# Substitutions in a minibinder against Salisediminibacterium thioredoxin

The target is thioredoxin from Salisediminibacterium.

Target sequence: MDAIQTMEELQTSVNDHEAYLLLIKTENCSVCEAVEEQINQGVLDEAELPIGKVRLKDIPEVSGEFLVFTSPTLILFLEGKEQWRGSRFVSYDEIIRIMKLWRS

Starting binder sequence: QSLKEAVIRLLERLRREVTDPEDREIISRAIKVVEHNPPMTPPQVVRIIRQLLENVFADDPEALALIDEFLRVLEQQ

Co-folded model of the target and the binder:
Amino acid sequence: MDAIQTMEELQTSVNDHEAYLLLIKTENCSVCEAVEEQINQGVLDEAELPIGKVRLKDIPEVSGEFLVFTSPTLILFLEGKEQWRGSRFVSYDEIIRIMKLWRS
Amino acid sequence: QSLKEAVIRLLERLRREVTDPEDREIISRAIKVVEHNPPMTPPQVVRIIRQLLENVFADDPEALALIDEFLRVLEQQ
């Protein structure tokens, strides 16, 4: 999972991949850390999807640019456009299902 | 009176109806996002409202009524 530290890196990651998943996390967020750990342990491996993380303190503009005000938030981009997001109650199965349909 | 100010007033009214501290903080963060954003567009407002419905107000008929009235007024603009 790539750590994204600038808006330029974020835009490059989203725009230069056919599919990209972005994890937006805040400080002192145990659910964010659990989601990151579950992803690192392979819960989304079946999606075959590049994944990056953003700490909101590193890129505060993300909250305004993507209208994010809950943590964690996962955003799935297909061909540079947001196709799905999930907050608080993240569903990994839904991400996997979308990716399988999109590739089929 | 701008759409941004109208959205902030709606969010403040909705926050008064909520007692759960985590839910109140979510609404407070939404207010800050609106305050620091450039001029709000109707699609951006709908996106904020849908996130609140999904994360805070799923089963709150008074909040849904307030939101529905706000959206009806927004569509007339």
């Amino acid at each position: 999972m790539d750590a994204i530290q600038t808006m330029e890196e974020l835009q490059t990651s989203v725009n230069d991949h056919e599919a990209y998943l972005l994890l937006i996390k805040t400080e002192n967020c145990s659910v964010c850390e659990a989601v990151e750990e579950q992803i690192n342990q392979g819960v989304l491996d079946e999606a075959e999807l590049p994944i990056g993380k953003v700490r909101l303190k590193d890129i505060p503009e993300v909250s305004g640019e993507f209208l994010v005000f809950t943590s964690p938030t996962l955003i799935l981009f297909l061909e540079g456009k947001e196709q799905w997001r999930g907050s608080r109650f993240v569903s990994y199965d839904e991400i996997i299902r979308i990716m399988k349909l999109w590739r089929s | 009176q701008s759409l941004k100010e109208a959205v902030i007033r709606l969010l403040e009214r909705l926050r008064r109806e909520v007692t759960d501290p985590e839910d109140r903080e979510i609404i407070s963060r939404a207010i800050k996002v609106v305050e620091h954003n450039p001029p709000m567009t109707p699609p951006q407002v709908v996106r904020i409202i849908r996130q609140l419905l999904e994360n805070v107000f799923a089963d709150d008929p008074e909040a849904l009524a307030l939101i529905d009235e706000f959206l009806r007024v927004l569509e007339q603009q």

However plausible they look, all structures and binding effects described here are computed predictions, not measurements.

## Candidate 1: R29->Q and Q44->T

With R29->Q in binder helix 2 and Q44->T in helix 3, the modelled interaction gets weaker. The substitutions remove a positive charge and shorten a polar side chain. Neither this candidate nor the starting design can be placed reliably on the target, so contacts offer no explanation. The starting design remains the baseline.

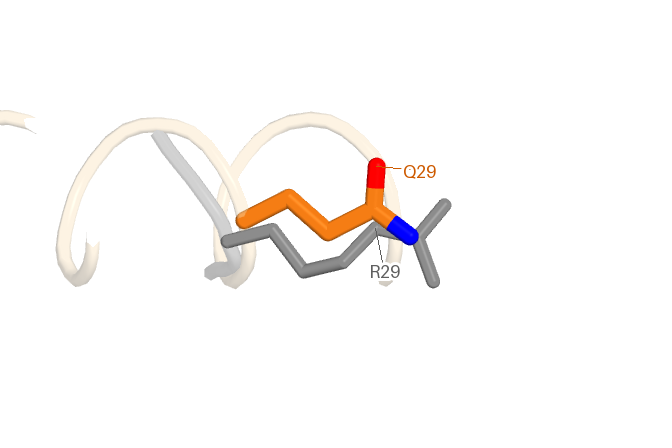
Overlay of R29->Q, with the old side chain gray and the new one orange; target residues, blue in close-ups, are too distant to appear here. Throughout, dashed lines are the polar contacts of just the one model drawn; a bond that most other predictions lack is treated as absent in the text.

## Candidate 2: A30->I and R47->T

Pairing A30->I in helix 2 with R47->T in helix 3 weakens the modelled interaction. Position 30 gains hydrophobic bulk, while position 47 trades a long cation for a short, neutral side chain. The binding geometry stays uncertain, and neither substitution is kept.

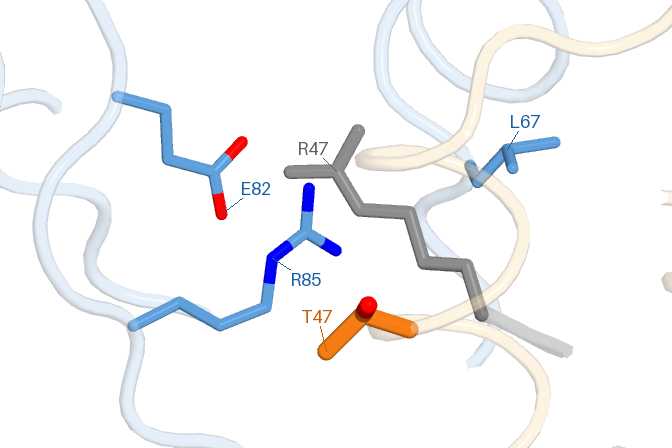
R47->T beside target L67, E82 and R85.

## Candidate 3: R47->I and L52->D

The helix 3 substitutions R47->I and L52->D give a weaker predicted interaction. Aspartate is generally a poor replacement for a helical leucine, but without a dependable model of the complex the cause is unresolved. The baseline stands.

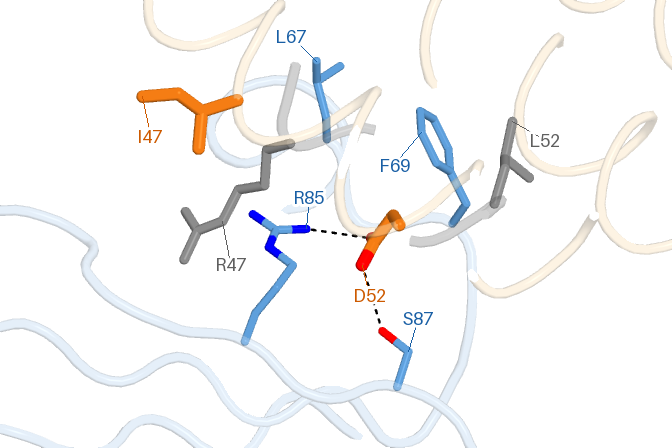
Overlay of R47->I and L52->D with target L67, F69, R85 and S87.

## Candidate 4: E22->G and Q44->F

When E22->G in helix 2 accompanies Q44->F in helix 3, the computed interaction weakens. Glycine may loosen the helix, and the added aromatic ring comes with no well-defined placement on the target. Both are dropped.

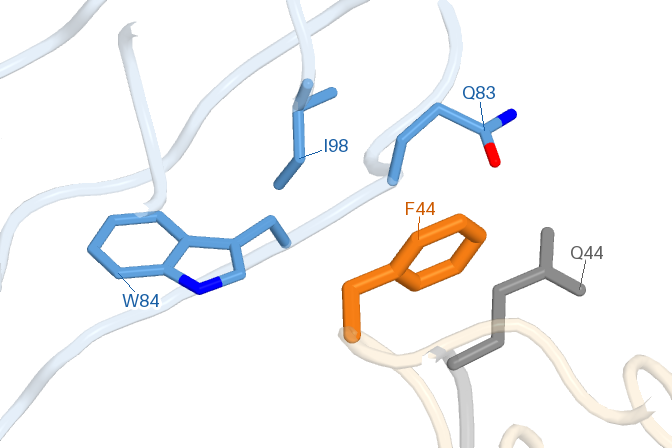
Overlay of Q44->F with target Q83, W84 and I98.

## Candidate 5: R29->Q and R47->K

Combining R29->Q with R47->K makes the modelled interaction stronger, and both enter the baseline. The binder now takes up a well-defined position. Its Q29 rests against target F69, while K47 lies along target L67 and R85 and forms a salt bridge with E82.

Lysine plausibly suits this spot because its hydrocarbon stem can meet leucine while its charged tip reaches glutamate, although the positive target R85 is also close. R29->Q did not help alongside Q44->T, which hints at a role for lysine, but neither substitution is tested alone.

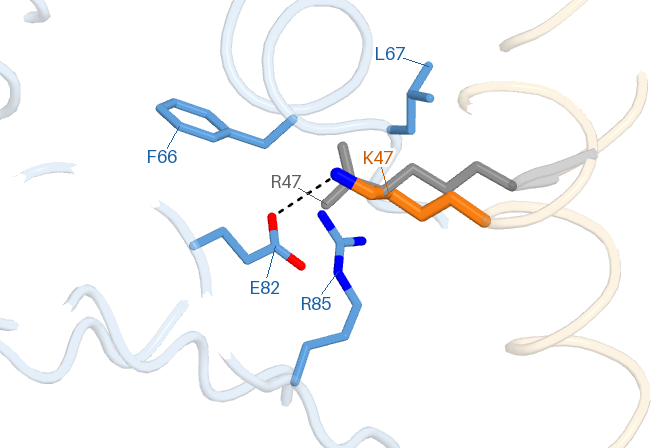
R47->K among target F66, L67, E82 and R85.

## Candidate 6: A30->Y and Q44->N

After A30->Y and Q44->N, the modelled interaction is much weaker. In the baseline, binder A30 touches target F69 and binder Q44 touches target L67; the candidate has no reliable placement. Tyrosine may be too large for the space beside F69, though shortening residue 44 could also contribute. Neither is retained.

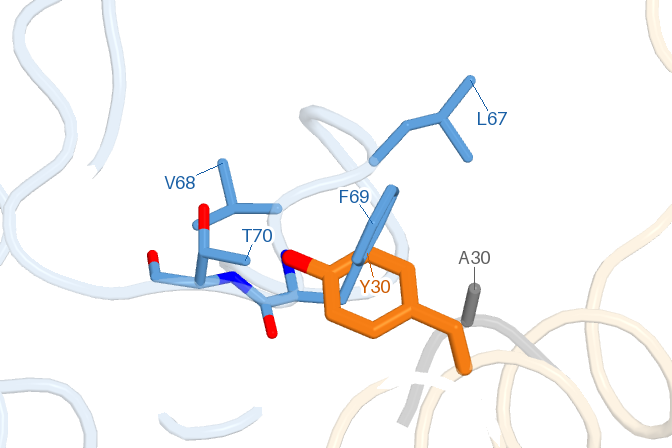
Overlay of A30->Y with target L67, V68, F69 and T70.

## Candidate 7: N37->D and L52->Y

N37->D, in the loop after helix 2, and L52->Y together weaken the predicted interaction sharply. Binder N37 had hydrogen-bonded to the backbone of target G64, and binder L52 had leaned on target F69. Aspartate lacks the amide's hydrogen-bond donor, and tyrosine could crowd the target ring. Either might explain why the complex becomes uncertain, and the baseline is unchanged.

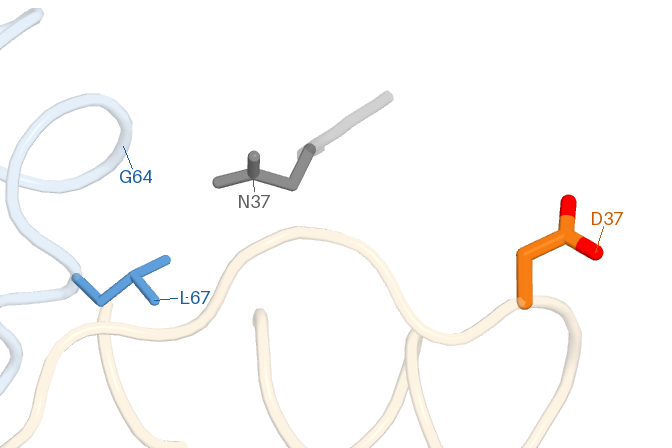
Overlay of N37->D with target G64 and L67.

## Candidate 8: Q44->Y and K47->R

Introducing Q44->Y with the reversion K47->R leaves the modelled interaction far weaker. Both baseline residues touch target L67, and K47 also pairs with target E82, but the new complex is too uncertain to assign contacts. Arginine preserves the charge, so the trouble may be its broader tip, the bulky tyrosine one turn away, or both. Q44 and K47 stay.

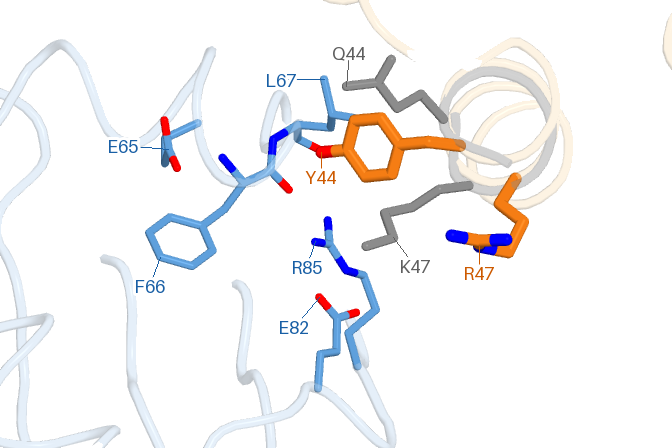
Overlay of Q44->Y and K47->R with target E65, F66, L67, E82 and R85.

## Candidate 9: V45->A and Q51->I

With V45->A and Q51->I in helix 3, the modelled interaction gets stronger. Position 45 has no persistent target contact in either form. Binder Q51 had hydrogen-bonded to target R85 and the L67 backbone; isoleucine gives up those bonds while staying against target F69 and R85. Elsewhere, binder I26 loses contact with target F69, and binder V33 and Q44 with target L67.

A nonpolar side chain beside F69 may be worth more than the lost contacts, since burying an amide carries the cost of stripping away its water. An indirect effect of A45 is also possible. Both substitutions carry forward.

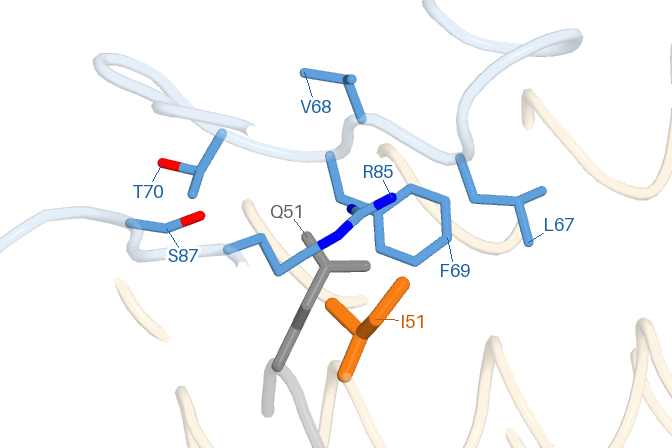
Q51->I among target L67, V68, F69, T70, R85 and S87.

## Candidate 10: Q29->A and I48->Y

The computed interaction becomes much weaker with Q29->A and I48->Y. Baseline Q29 meets target F69, while I48, on binder helix 3, fits against both L67 and F69. Alanine may remove useful surface and tyrosine may overfill a snug site. The binder no longer settles into a clear position, and the pair is discarded.

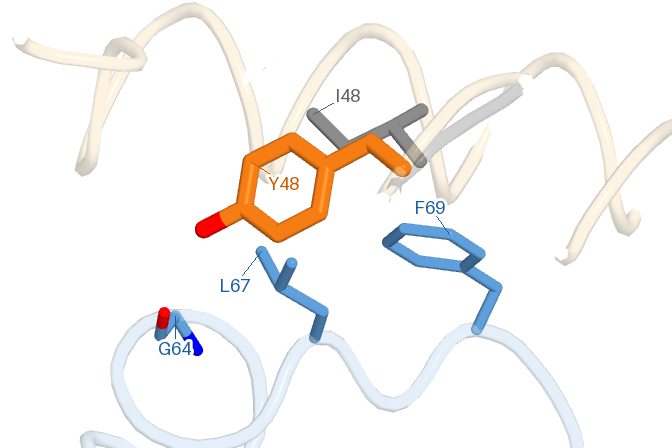
Overlay of I48->Y with target G64, L67 and F69.

## Candidate 11: N37->Q and L53->R

N37->Q in the loop and L53->R in helix 3 strengthen the modelled interaction, giving a new baseline. Going into this candidate, binder N37 simply touches target G64, without its earlier hydrogen bond. Q37 bonds to the G64 backbone, perhaps because an extra methylene extends the amide's reach. Residue 53 makes no lasting target contact before or after, but its share of the gain cannot be separated.

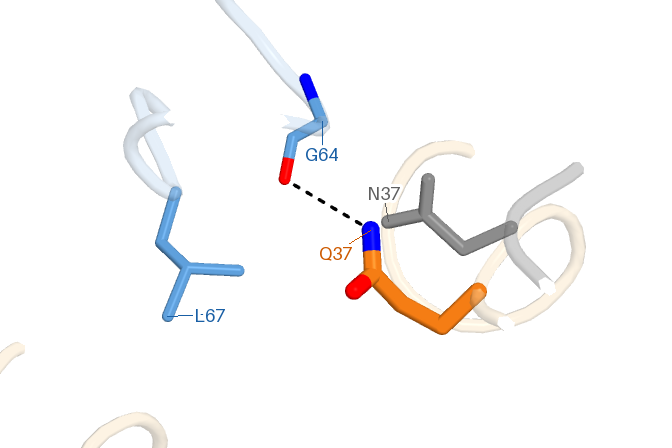
N37->Q beside target G64 and L67.

## Candidate 12: Q37->N and K47->H

Making the reversion Q37->N together with K47->H greatly weakens the predicted interaction. The replaced residues supplied the hydrogen bond to target G64 and the salt bridge to target E82, and no trustworthy arrangement remains. Earlier baselines accommodated N37, so suspicion falls more on histidine, which is shorter than lysine and mostly uncharged. The baseline keeps Q37 and K47.

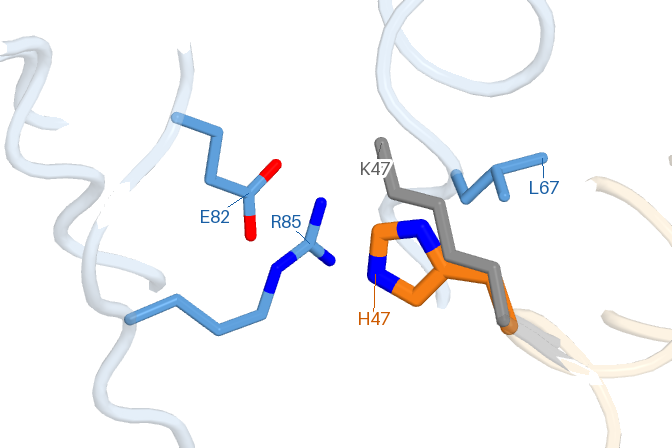
K47->H beside target L67, E82 and R85.

## Candidate 13: D23->Y and I51->D

D23->Y in helix 2 and I51->D produce a far weaker modelled interaction. Binder D23 had formed a salt bridge with target R88, and I51 had nestled among target L67, F69 and R85. Tyrosine cannot supply that charge pair, while aspartate puts a charge against hydrophobic residues, a cost that R85 may not offset. The placement becomes unreliable, and neither is adopted.

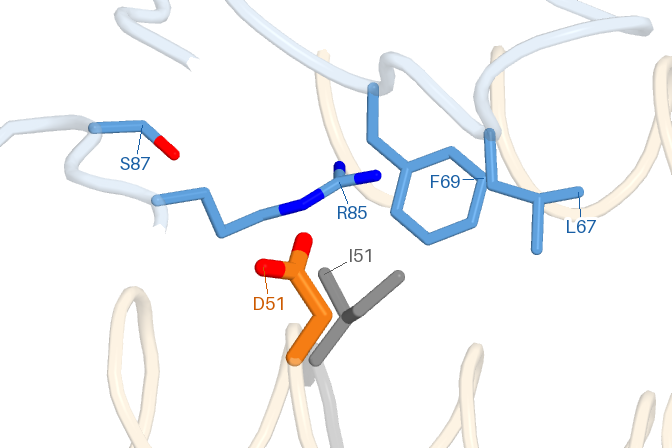
Overlay of I51->D with target L67, F69, R85 and S87.

## Candidate 14: L52->Y and N55->S

With L52->Y and N55->S in helix 3, the modelled interaction weakens greatly. In the baseline, which is retained, L52 contacts target F69 and N55 only grazes target S87. Both candidates containing Y52 lose a defined binding geometry, suggesting that tyrosine fits poorly beside F69, although each carries a second substitution.

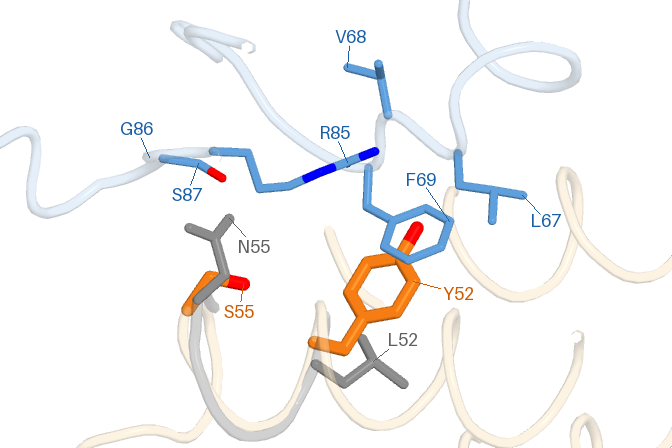
Overlay of L52->Y and N55->S with target L67, F69, R85 and S87 among the neighbours.

## Candidate 15: D23->W and V33->L

The helix 2 pair D23->W and V33->L makes the computed interaction much weaker. Tryptophan removes the charge that paired with target R88. Binder V33 had fitted against target S63 and F69, where the longer leucine might not sit comfortably. The resulting complex is too uncertain to distinguish these explanations, and both substitutions are set aside.

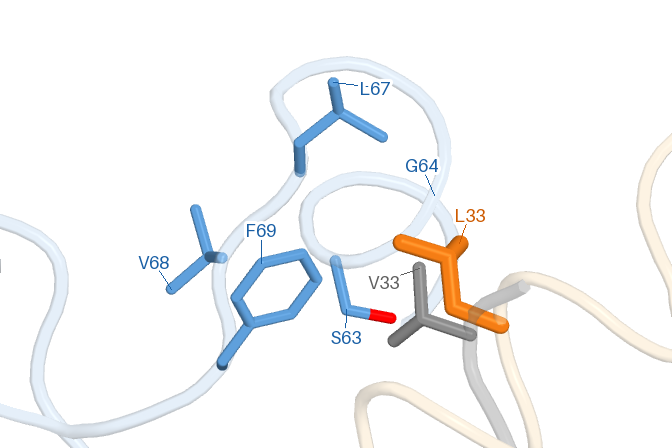
Overlay of V33->L with target S63, G64, L67, V68 and F69.

## Candidate 16: K47->N and D59->F

K47->N plus the loop substitution D59->F yields a weaker modelled interaction. N47 only brushes target L67 and has no salt bridge to E82, while binder position 59 has no steady partner on the target either way. Losing lysine's contacts probably outweighs any relief from repulsion by target R85. The baseline holds.

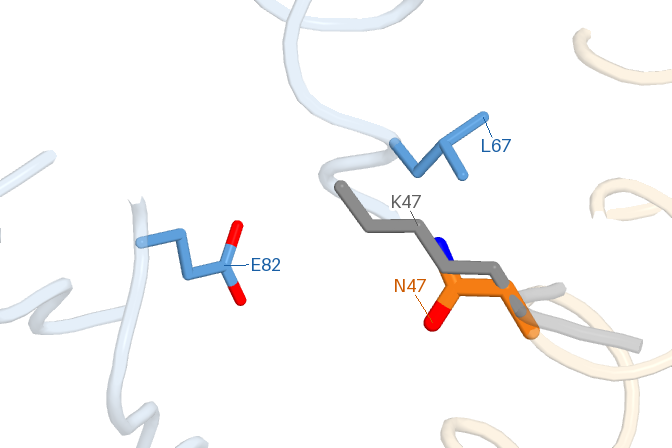
K47->N beside target L67 and E82.

## Candidate 17: N55->L

On its own, N55->L makes the modelled interaction stronger and joins the baseline. Asparagine had made only glancing contact with target S87. Leucine sits against target T70, and its backbone hydrogen-bonds to target R88. The gain belongs to this one substitution, probably because the nonpolar side chain fits better and helps seat the end of helix 3.

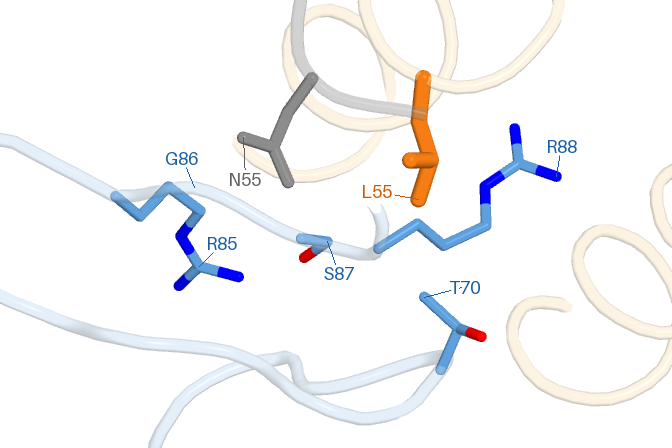
N55->L among target T70, R85, G86, S87 and R88.

## Candidate 18: T41->S and E54->D

T41->S in the loop and E54->D in helix 3 leave the modelled interaction essentially unchanged. Each trims a side chain while preserving its chemistry, and neither position engages the target consistently before or after. They are not carried forward.

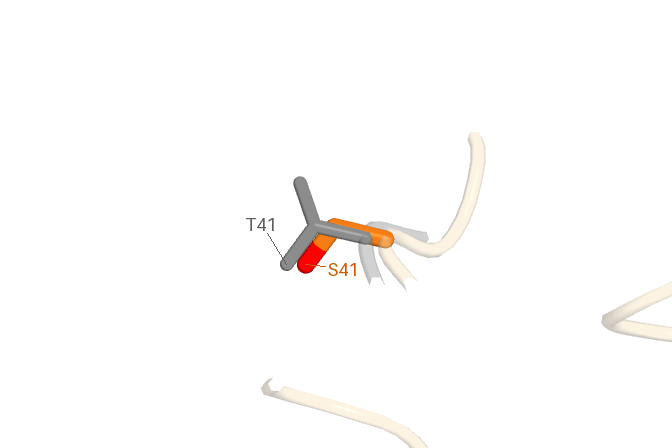
T41->S, with no target residue near enough to draw.

## Candidate 19: H36->G and I49->L

Following H36->G in helix 2 and I49->L in helix 3, the predicted interaction is far weaker. Neither baseline residue has a persistent target contact, so contacts do not explain why the placement becomes uncertain. Added flexibility or altered packing within the binder might be responsible. Both are dropped.

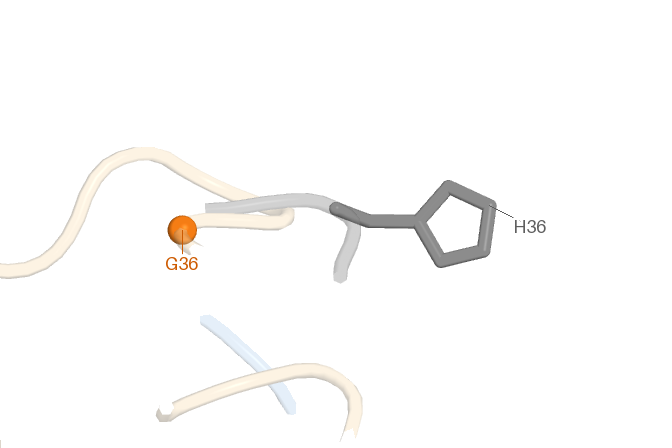
Overlay of H36->G, with no target residue near enough to draw.

## The resulting design and what the target favors

The best design is candidate 17, whose modelled interaction is far stronger than that of the starting binder. It carries R29->Q, N37->Q, V45->A, R47->K, Q51->I, L53->R and N55->L.

Final binder sequence: QSLKEAVIRLLERLRREVTDPEDREIISQAIKVVEHQPPMTPPQAVKIIRILRELVFADDPEALALIDEFLRVLEQQ

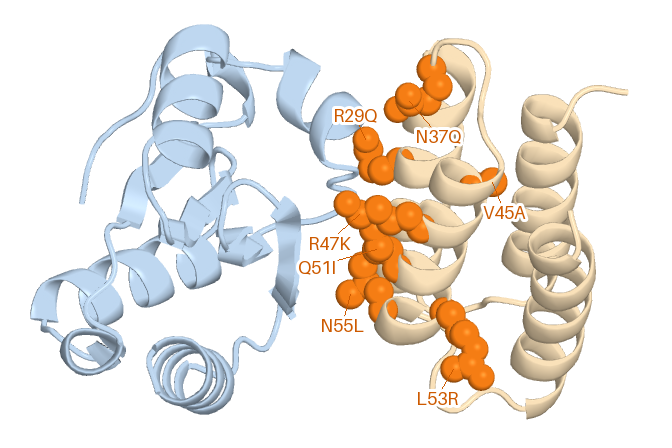
The final complex, with the target pale blue, the binder pale orange and side chains that differ from the start shown as orange spheres.

The predictions favor a close-fitting, largely aliphatic surface around target F69 and L67. Binder Q29, A30 and V33 meet F69 from helix 2, and I48, I51 and L52 meet it from helix 3, with both isoleucines also covering L67. Binder I26 and L55 extend this surface to target T70. Leucine at 55 has the clearest support, as the only substitution tested alone.

Around that patch, the models favor matched polar partners: lysine at binder position 47 for target E82, glutamine at 37 for the target G64 backbone, and acidic residues at 22 and 23 for target R88.

The predictions argue against tyrosine at binder positions 30, 48 and 52, aspartate at 51, aromatics at 23 and replacing K47. These cautions come from paired substitutions, so each is an inference. Positions without direct contacts also deserve care, since changing 36 and 49 together greatly weakens the modelled interaction.